# Mutations in a minibinder against a DUF2383 domain-containing protein

The target was a DUF2383 domain-containing protein from Bacteroidota.

Target sequence: MSKSNSNIALMEKLLTHLKNTKLHYLKAADHANRSERKRFFNQQAMLRNRFFQEILSELQNLGIEFDDLIISRFNFDQLLISSIDTLKLPAVEKCLEADKVLLEHYETLLDDSFKKEKFLQHKSSIEVAIEQNMVLSMHYQKKNINL

Starting binder sequence: SEEEKERADAAFKELKEKFLALQRQIAMMMPSEGEAREKIRQARALIREVRALLRSGGLTPEQRKILREFIRILREAIVELRLMIRALRRARRQ

Here is the predicted structure of the unmutated complex.
């Protein structure tokens, strides 16, 4: 029971982080000036949208009502939005920071007692995105030019 | 008046149910330009209903706070849906 409640709480936090990371990627795509970068950011946004729906489906399979999730998210969404959105960083760096937060939560959720293949695939996709964003972030710092 | 408070409470409960239903629909919708435009229309309509209730009497301070949060959340949803529409249009042009 306590382990199950801890996993439920972690998945609830993941919903908020996934929604906010999707938004960061959508904003990054909107501001990118190269079509390949726009395409990459849009693809990452759509993946975070799919991951959100898959985590939500798991919570529903565990008997968690969606309405209860919305009520608990009021305070959580406000805190998360204030933290990352107020940073004066390039869009790619905001996406990187958001994905790092996601990765930390997936690593905590996916310990030896809770291993779902679908969520391991989420984690792997986020790890790849972090690597790709680190490369993009280095180019931004070196050139101090748009992405 | 007690009648005013009872009507405000009933209206509050109705808008809360509409808000929750819309949030469920947005969370579960397929990434579709048509669906996103429809949810934007519904969110704007709900904001107007919430504002109308906020102008009437009979609401408790807590109910007023919650209704203002509904407006904030609905506005954020509209921003996200607009960004999704732009992303979907870019994918079609590719």
């Amino acid at each position: 029971m306590s382990k199950s409640n801890s996993n439920i709480a972690l998945m609830e936090k993941l919903l908020t982080h996934l929604k906010n990371t999707k938004l960061h990627y959508l904003k990054a795509a909107d501001h990118a000036n190269r079509s390949e970068r726009k395409r990459f950011f849009n693809q990452q946004a759509m993946l975070r949208n799919r991951f959100f729906q898959e985590i939500l489906s798991e919570l529903q399979n565990l008997g968690i009502e969606f309405d209860d999730l919305i009520i608990s998210r009021f305070n959580f969404d406000q805190l998360l939005i204030s933290s990352i959105d107020t940073l004066k960083l390039p869009a790619v760096e905001k996406c990187l920071e958001a994905d790092k937060v996601l990765l930390e939560h997936y690593e905590t959720l996916l310990d030896d007692s809770f291993k779902k293949e679908k969520f391991l695939q989420h984690k792997s996709s986020i790890e790849v995105a972090i690597e790709q964003n680190m490369v993009l972030s280095m180019h931004y710092q070196k050139k101090n030019i748009n992405l | 008046s007690e009648e005013e408070k009872e009507r405000a409470d009933a209206a509050f409960k109705e808008l809360k149910e509409k808000f929750l239903a819309l949030q469920r629909q947005i969370a579960m919708m397929m990434p579709s330009e048509g669906e996103a435009r429809e949810k934007i229309r519904q969110a704007r309509a709900l904001i107007r209903e919430v504002r109308a209730l906020l102008r009437s009497g009979g609401l408790t301070p807590e109910q007023r706070k919650i209704l203002r949060e509904f407006i904030r959340i609905l506005r954020e949803a509209i921003v996200e849906l607009r960004l999704m529409i732009r992303a979907l249009r870019r994918a079609r042009r590719q």

All structures and binding outcomes described here were computational predictions rather than measurements.

## Round 1: R90→D

Binder R90, on helix 3, formed a salt bridge with target D30 but also lay against the like-charged K38. The predicted outcome of R90→D was a gain in binding, and this design became the reference. The aspartate only grazed target K38 and N42, while binder A27 gained contact with target F52 and binder L20 lost its packing on target D67 and I70. Relieving the repulsion with K38 probably outweighed the lost salt bridge.

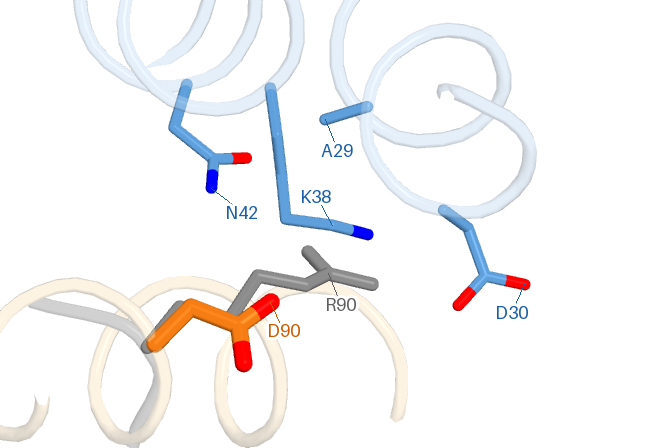
R90→D near target D30, K38 and N42, with the old side chain in gray, the new one in orange and target residues in blue. Only one of the repeated predictions is pictured each time, with dashes for its possible hydrogen bonds; a bond that most other predictions lack is treated as absent in the text.

## Round 2: R24→L

Binder R24, on helix 1, rested on target F66 and paired with D67. R24→L had no real effect on predicted binding, so the reference stayed. Leucine kept the F66 contact, and binder L20, Q23 and P31 gained packing on target D67, F66 and M46, respectively. This nonpolar packing may have offset the missing salt bridge.

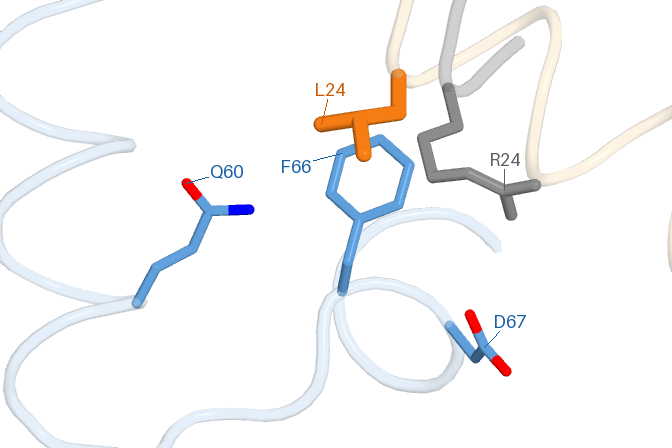
R24→L near target Q60, F66 and D67.

## Round 3: R72→Y

Binder R72, on helix 3, made a salt bridge with target D77. R72→Y left modelled binding essentially unchanged and was not kept. Tyrosine found no lasting contact, which suggested that the salt bridge had contributed little.

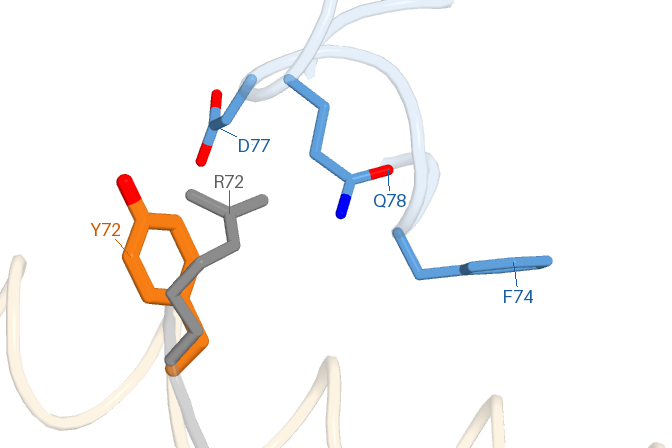
R72→Y near target F74, D77 and Q78.

## Round 4: R24→A

This mutation shortened binder R24, which lay on target F66 and bridged to D67. Predicted binding after R24→A was far weaker, and arginine was retained. Alanine still touched F66 but lost the salt bridge. Since leucine had lost it too without penalty, the likely difference was size: a methyl group covers much less of an aromatic ring.

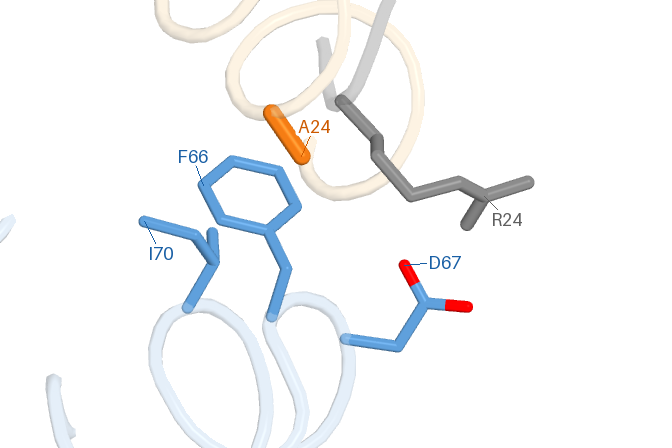
R24→A near target F66, D67 and I70.

## Round 5: L83→N and D90→E

On binder helix 3, L83 sat against target L26 and D30, while D90 lightly touched K38 and N42. As a variant of the reference, the double mutant was a weaker predicted binder and was dropped. It adopted a different pose, with N83 against target F74 and E90 making no consistent contact. Replacing a hydrophobic partner of L26 with a polar amide may have unseated the helix, but neither mutation was tested alone.

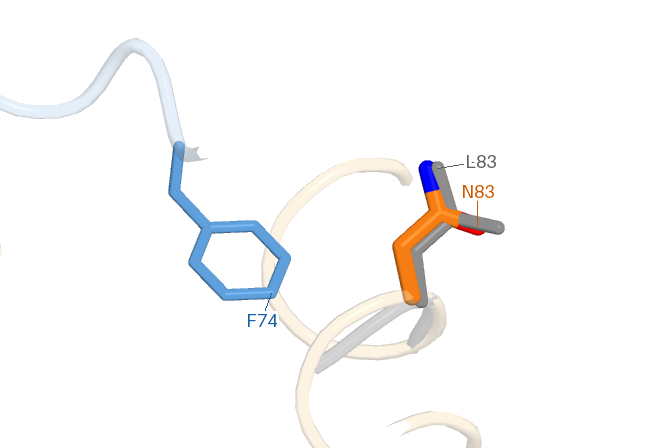
L83→N near target F74, with the old binder laid onto the new pose.

## Round 6: E69→R and R86→K

Binder E69 brushed target F74, and binder R86 formed a salt bridge with target D30; both lay on helix 3. Together, E69→R and R86→K were expected to strengthen the complex, and both entered the reference. K86 preserved the salt bridge, while R69 had no stable contact in this model. The contacts did not explain the gain, and neither mutation could be credited separately.

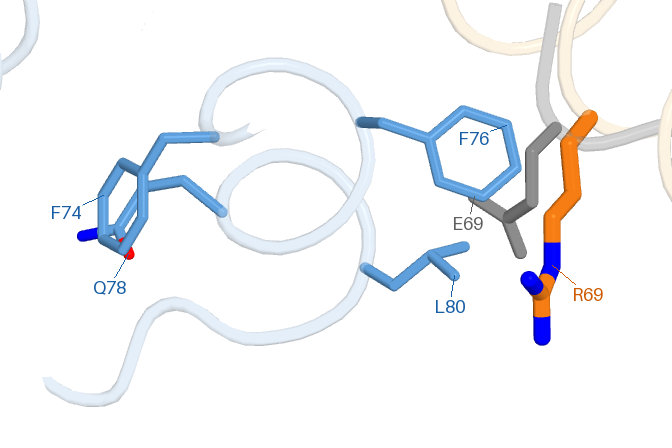
E69→R near target F74, F76, Q78 and L80.

## Round 7: R72→Q

In the model of the new reference, binder R72 had no persistent target contact. The computed outcome of R72→Q was no real change in binding, and the mutation was set aside. Glutamine did not engage the target either. As with tyrosine, the result suggested a tolerant position at the edge of the interface.

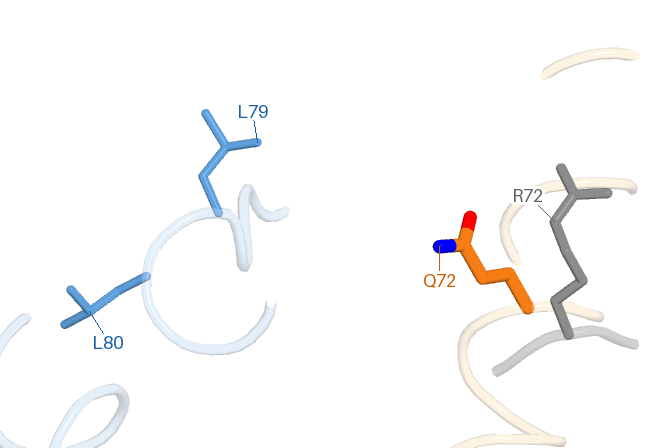
R72→Q near target L79 and L80.

## Round 8: E76→K

Binder E76, on helix 3, had no regular partner on the target. E76→K had no appreciable effect on predicted binding and was not adopted. Lysine came within reach of target D77 and I81, but the contact was faint and the opposite charges formed no salt bridge, which may be why the reversal brought nothing.

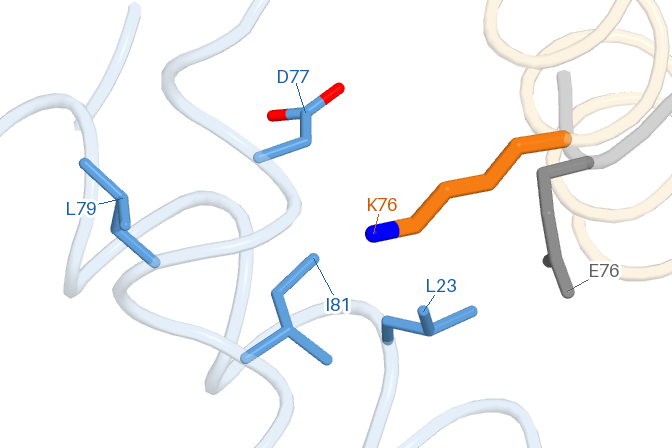
E76→K near target L23, D77, L79 and I81.

## Round 9: E80→M

Binder E80, on helix 3, formed salt bridges with target K19 and K22 and packed against K22 and L23. E80→M greatly weakened modelled binding, so glutamate stayed. Methionine kept only the L23 contact. A neutral side chain cannot balance the neighbouring lysines, and losing that charge pairing was the likely cause.

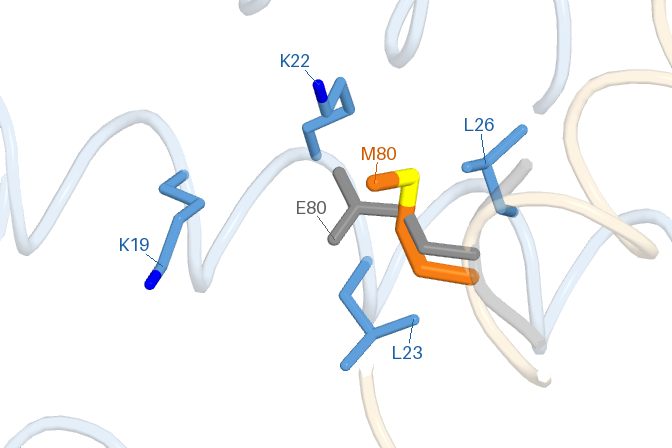
E80→M near target K19, K22, L23 and L26.

## Round 10: R24→A

This mutation was repeated on the updated reference, where binder R24 still contacted target F66 and paired with D67. Predicted binding after R24→A was again far weaker, and it was discarded. Alanine retained only the F66 contact. The repeat supported the inference that this position needed a substantial side chain.

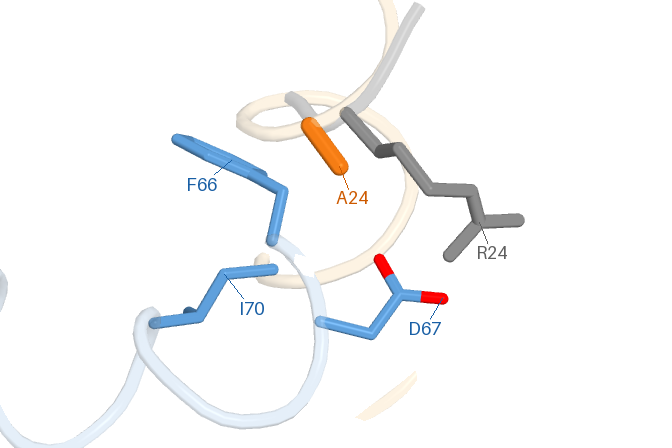
R24→A near target F66, D67 and I70.

## Round 11: M84→I

Binder M84, on helix 3, made glancing contacts with target K22, L26, M46 and N49. The M84→I variant was a weaker predicted binder than the reference and was not carried forward. Isoleucine only skimmed L26. Binder A27 also lost its contact with target F52, although binder L20 gained one with target I70. The shorter, branched side chain probably filled this space less well than flexible methionine.

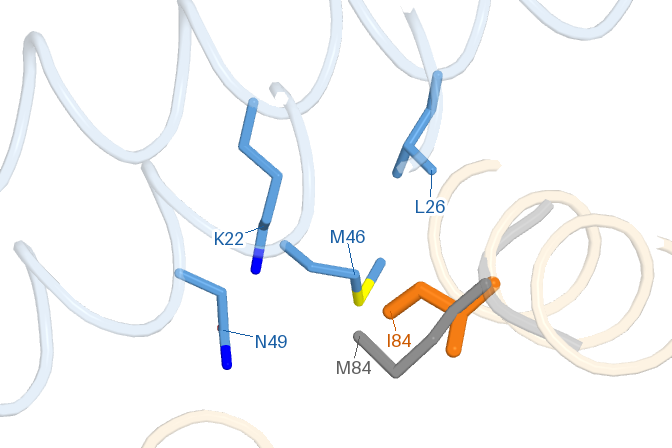
M84→I near target K22, L26, M46 and N49.

## Round 12: A91→L

Binder A91, near the end of helix 3, made no sustained contact with the target. A91→L was expected to strengthen the complex, and it joined the reference. Leucine packed against target N42 and Q43. Even polar residues offer nonpolar surface along their side chains, and leucine probably buried some that alanine could not reach.

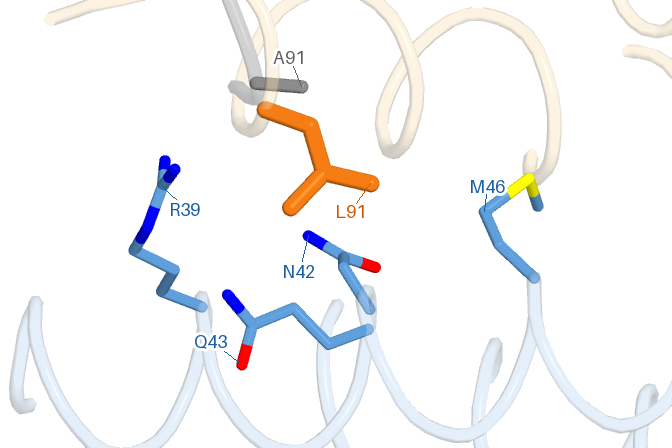
A91→L near target R39, N42, Q43 and M46.

## Round 13: L91→Y and R93→E

Binder L91 lay against target N42 and Q43, and R93, in the binder's terminal loop, made a backbone hydrogen bond with target R39. The predicted outcome of the pair was a large loss of binding, and neither mutation was kept. Tyrosine only grazed Q43, and E93 had no steady contact despite carrying a charge opposite to that of R39. A poorly fitting ring, a displaced loop or both could have been responsible.

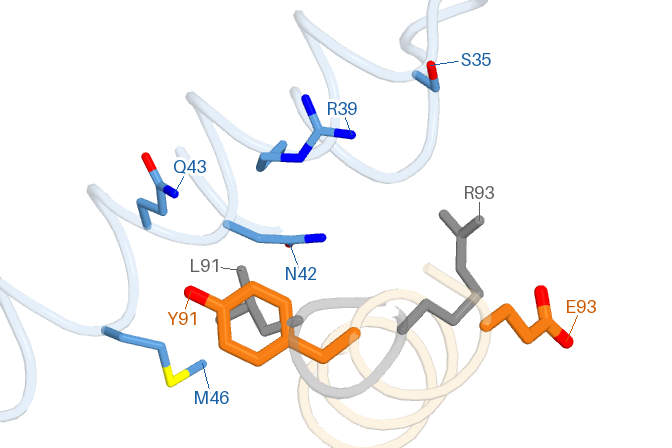
L91→Y and R93→E near target S35, R39, N42, Q43 and M46.

## Round 14: L20→I and Q23→M

On binder helix 1, L20 lightly touched target D67 and S72, and Q23 did the same with target F66 and I71. The two mutations had no net effect on predicted binding, so the reference stood. I20 packed on target D67, I70 and I71, and M23 reached target L80, but binder F70 lost contact with target F74. The new packing may simply have been traded for the old.

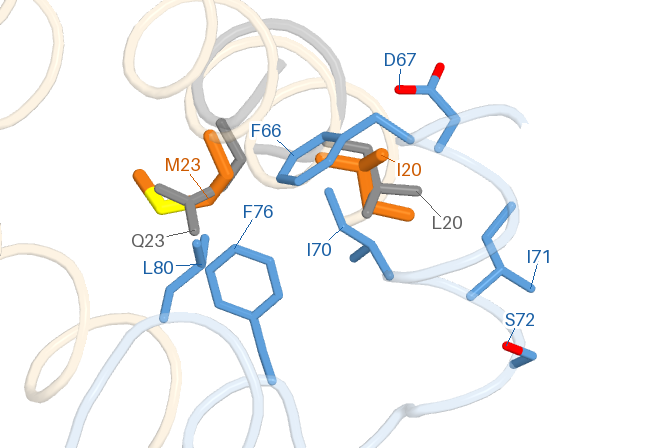
L20→I and Q23→M near target F66, D67, I70, I71, S72, F76 and L80.

## Round 15: L20→S

This round changed only binder L20, with its marginal contacts to target D67 and S72. L20→S left computed binding about the same and was not retained. Serine made slight contact with target D67 and F74. That a small polar residue could replace leucine suggested that position 20 carried little of the interface.

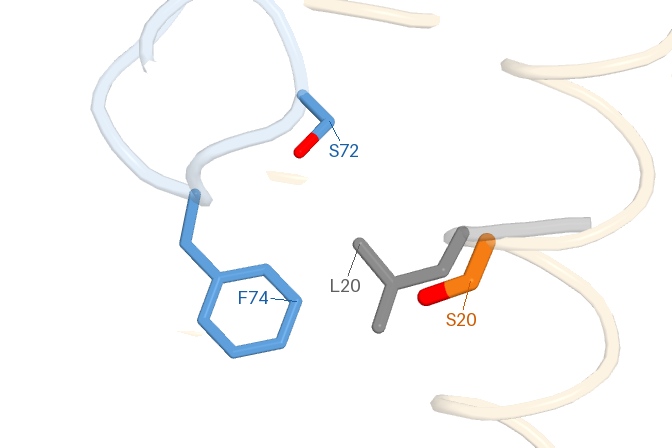
L20→S near target S72 and F74.

## Round 16: L91→R

Binder L91 packed on target N42 and Q43 in the reference. Predicted binding after L91→R was weaker, and leucine stayed. Arginine only brushed target M46. Farther away, binder K16, I66 and F70 all lost contact with target F74, while binder L20 gained packing on target D67 and I70. The long, charged side chain apparently could not reproduce leucine's fit and may have shifted the binder.

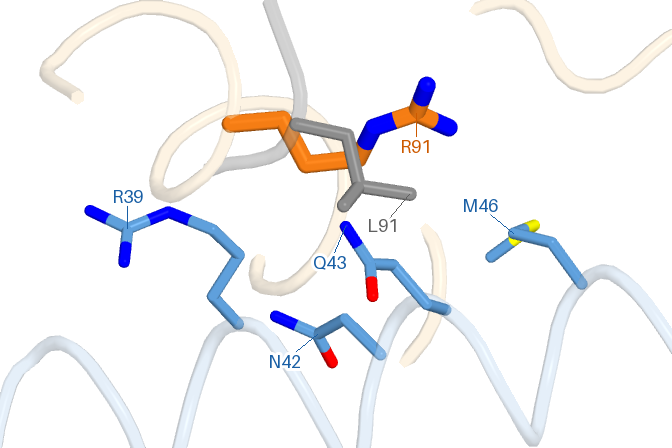
L91→R near target R39, N42, Q43 and M46.

## Round 17: D90→R

Binder D90 now sat against target K38 and hydrogen-bonded to N42. The D90→R revertant was a weaker predicted binder than the reference and was not adopted. Arginine again placed a positive charge beside K38, without the hydrogen bond or its original salt bridge to D30, and binder L91 lost contact with target Q43. This agreed with the repulsion inferred in round 1.

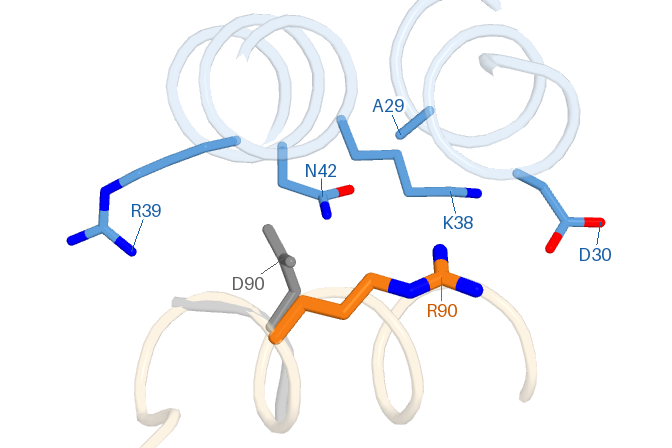
D90→R near target D30, K38, R39 and N42.

## The final design

The best design was the reference from round 12, carrying E69→R, R86→K, R90→D and A91→L. Its predicted binding was far stronger than that of the starting design, and its interface was modelled with confidence.

Final binder sequence: SEEEKERADAAFKELKEKFLALQRQIAMMMPSEGEAREKIRQARALIREVRALLRSGGLTPEQRKILRRFIRILREAIVELRLMIKALRDLRRQ

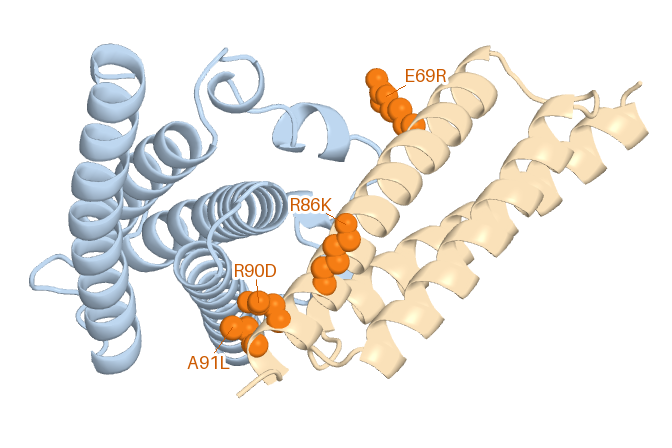
The final complex, with the target in pale blue, the binder in pale orange and side chains that differ from the start as orange spheres.

## What this target wants from a binder

Along binder helix 3, the predictions favored charges matched to the target: glutamate at 80 for K19 and K22, and aspartate at 90 beside K38 and N42. Position 86 paired with target D30 as either arginine or lysine, though no uncharged residue was tried there. Packing favored leucine at 91 against target N42 and Q43, and methionine over isoleucine at 84. Leucine at 83, on target L26, and R93, with its backbone bond to target R39, also appeared worth keeping, although each was changed only in a double mutant.

On helix 1, the predictions favored a sizeable side chain at 24 against target F66, with arginine and leucine both serving. In the final model, binder A27 and M28 packed around target F52, L56 and F66, and the backbone at binder 27 and 29 hydrogen-bonded to target Q53. Binder K16, F19, I66, F70 and I73 surrounded target F74. The importance of these positions was not tested directly.

Binder positions 20, 72 and 76 tolerated the substitutions tried but yielded no predicted gain, even though R72 paired with target D77 in the final model. The changes to avoid, according to the predictions, were shrinking position 24 to alanine, removing the acid at 80, placing a positive charge at 90, and replacing leucine 91 with arginine or, less certainly, tyrosine.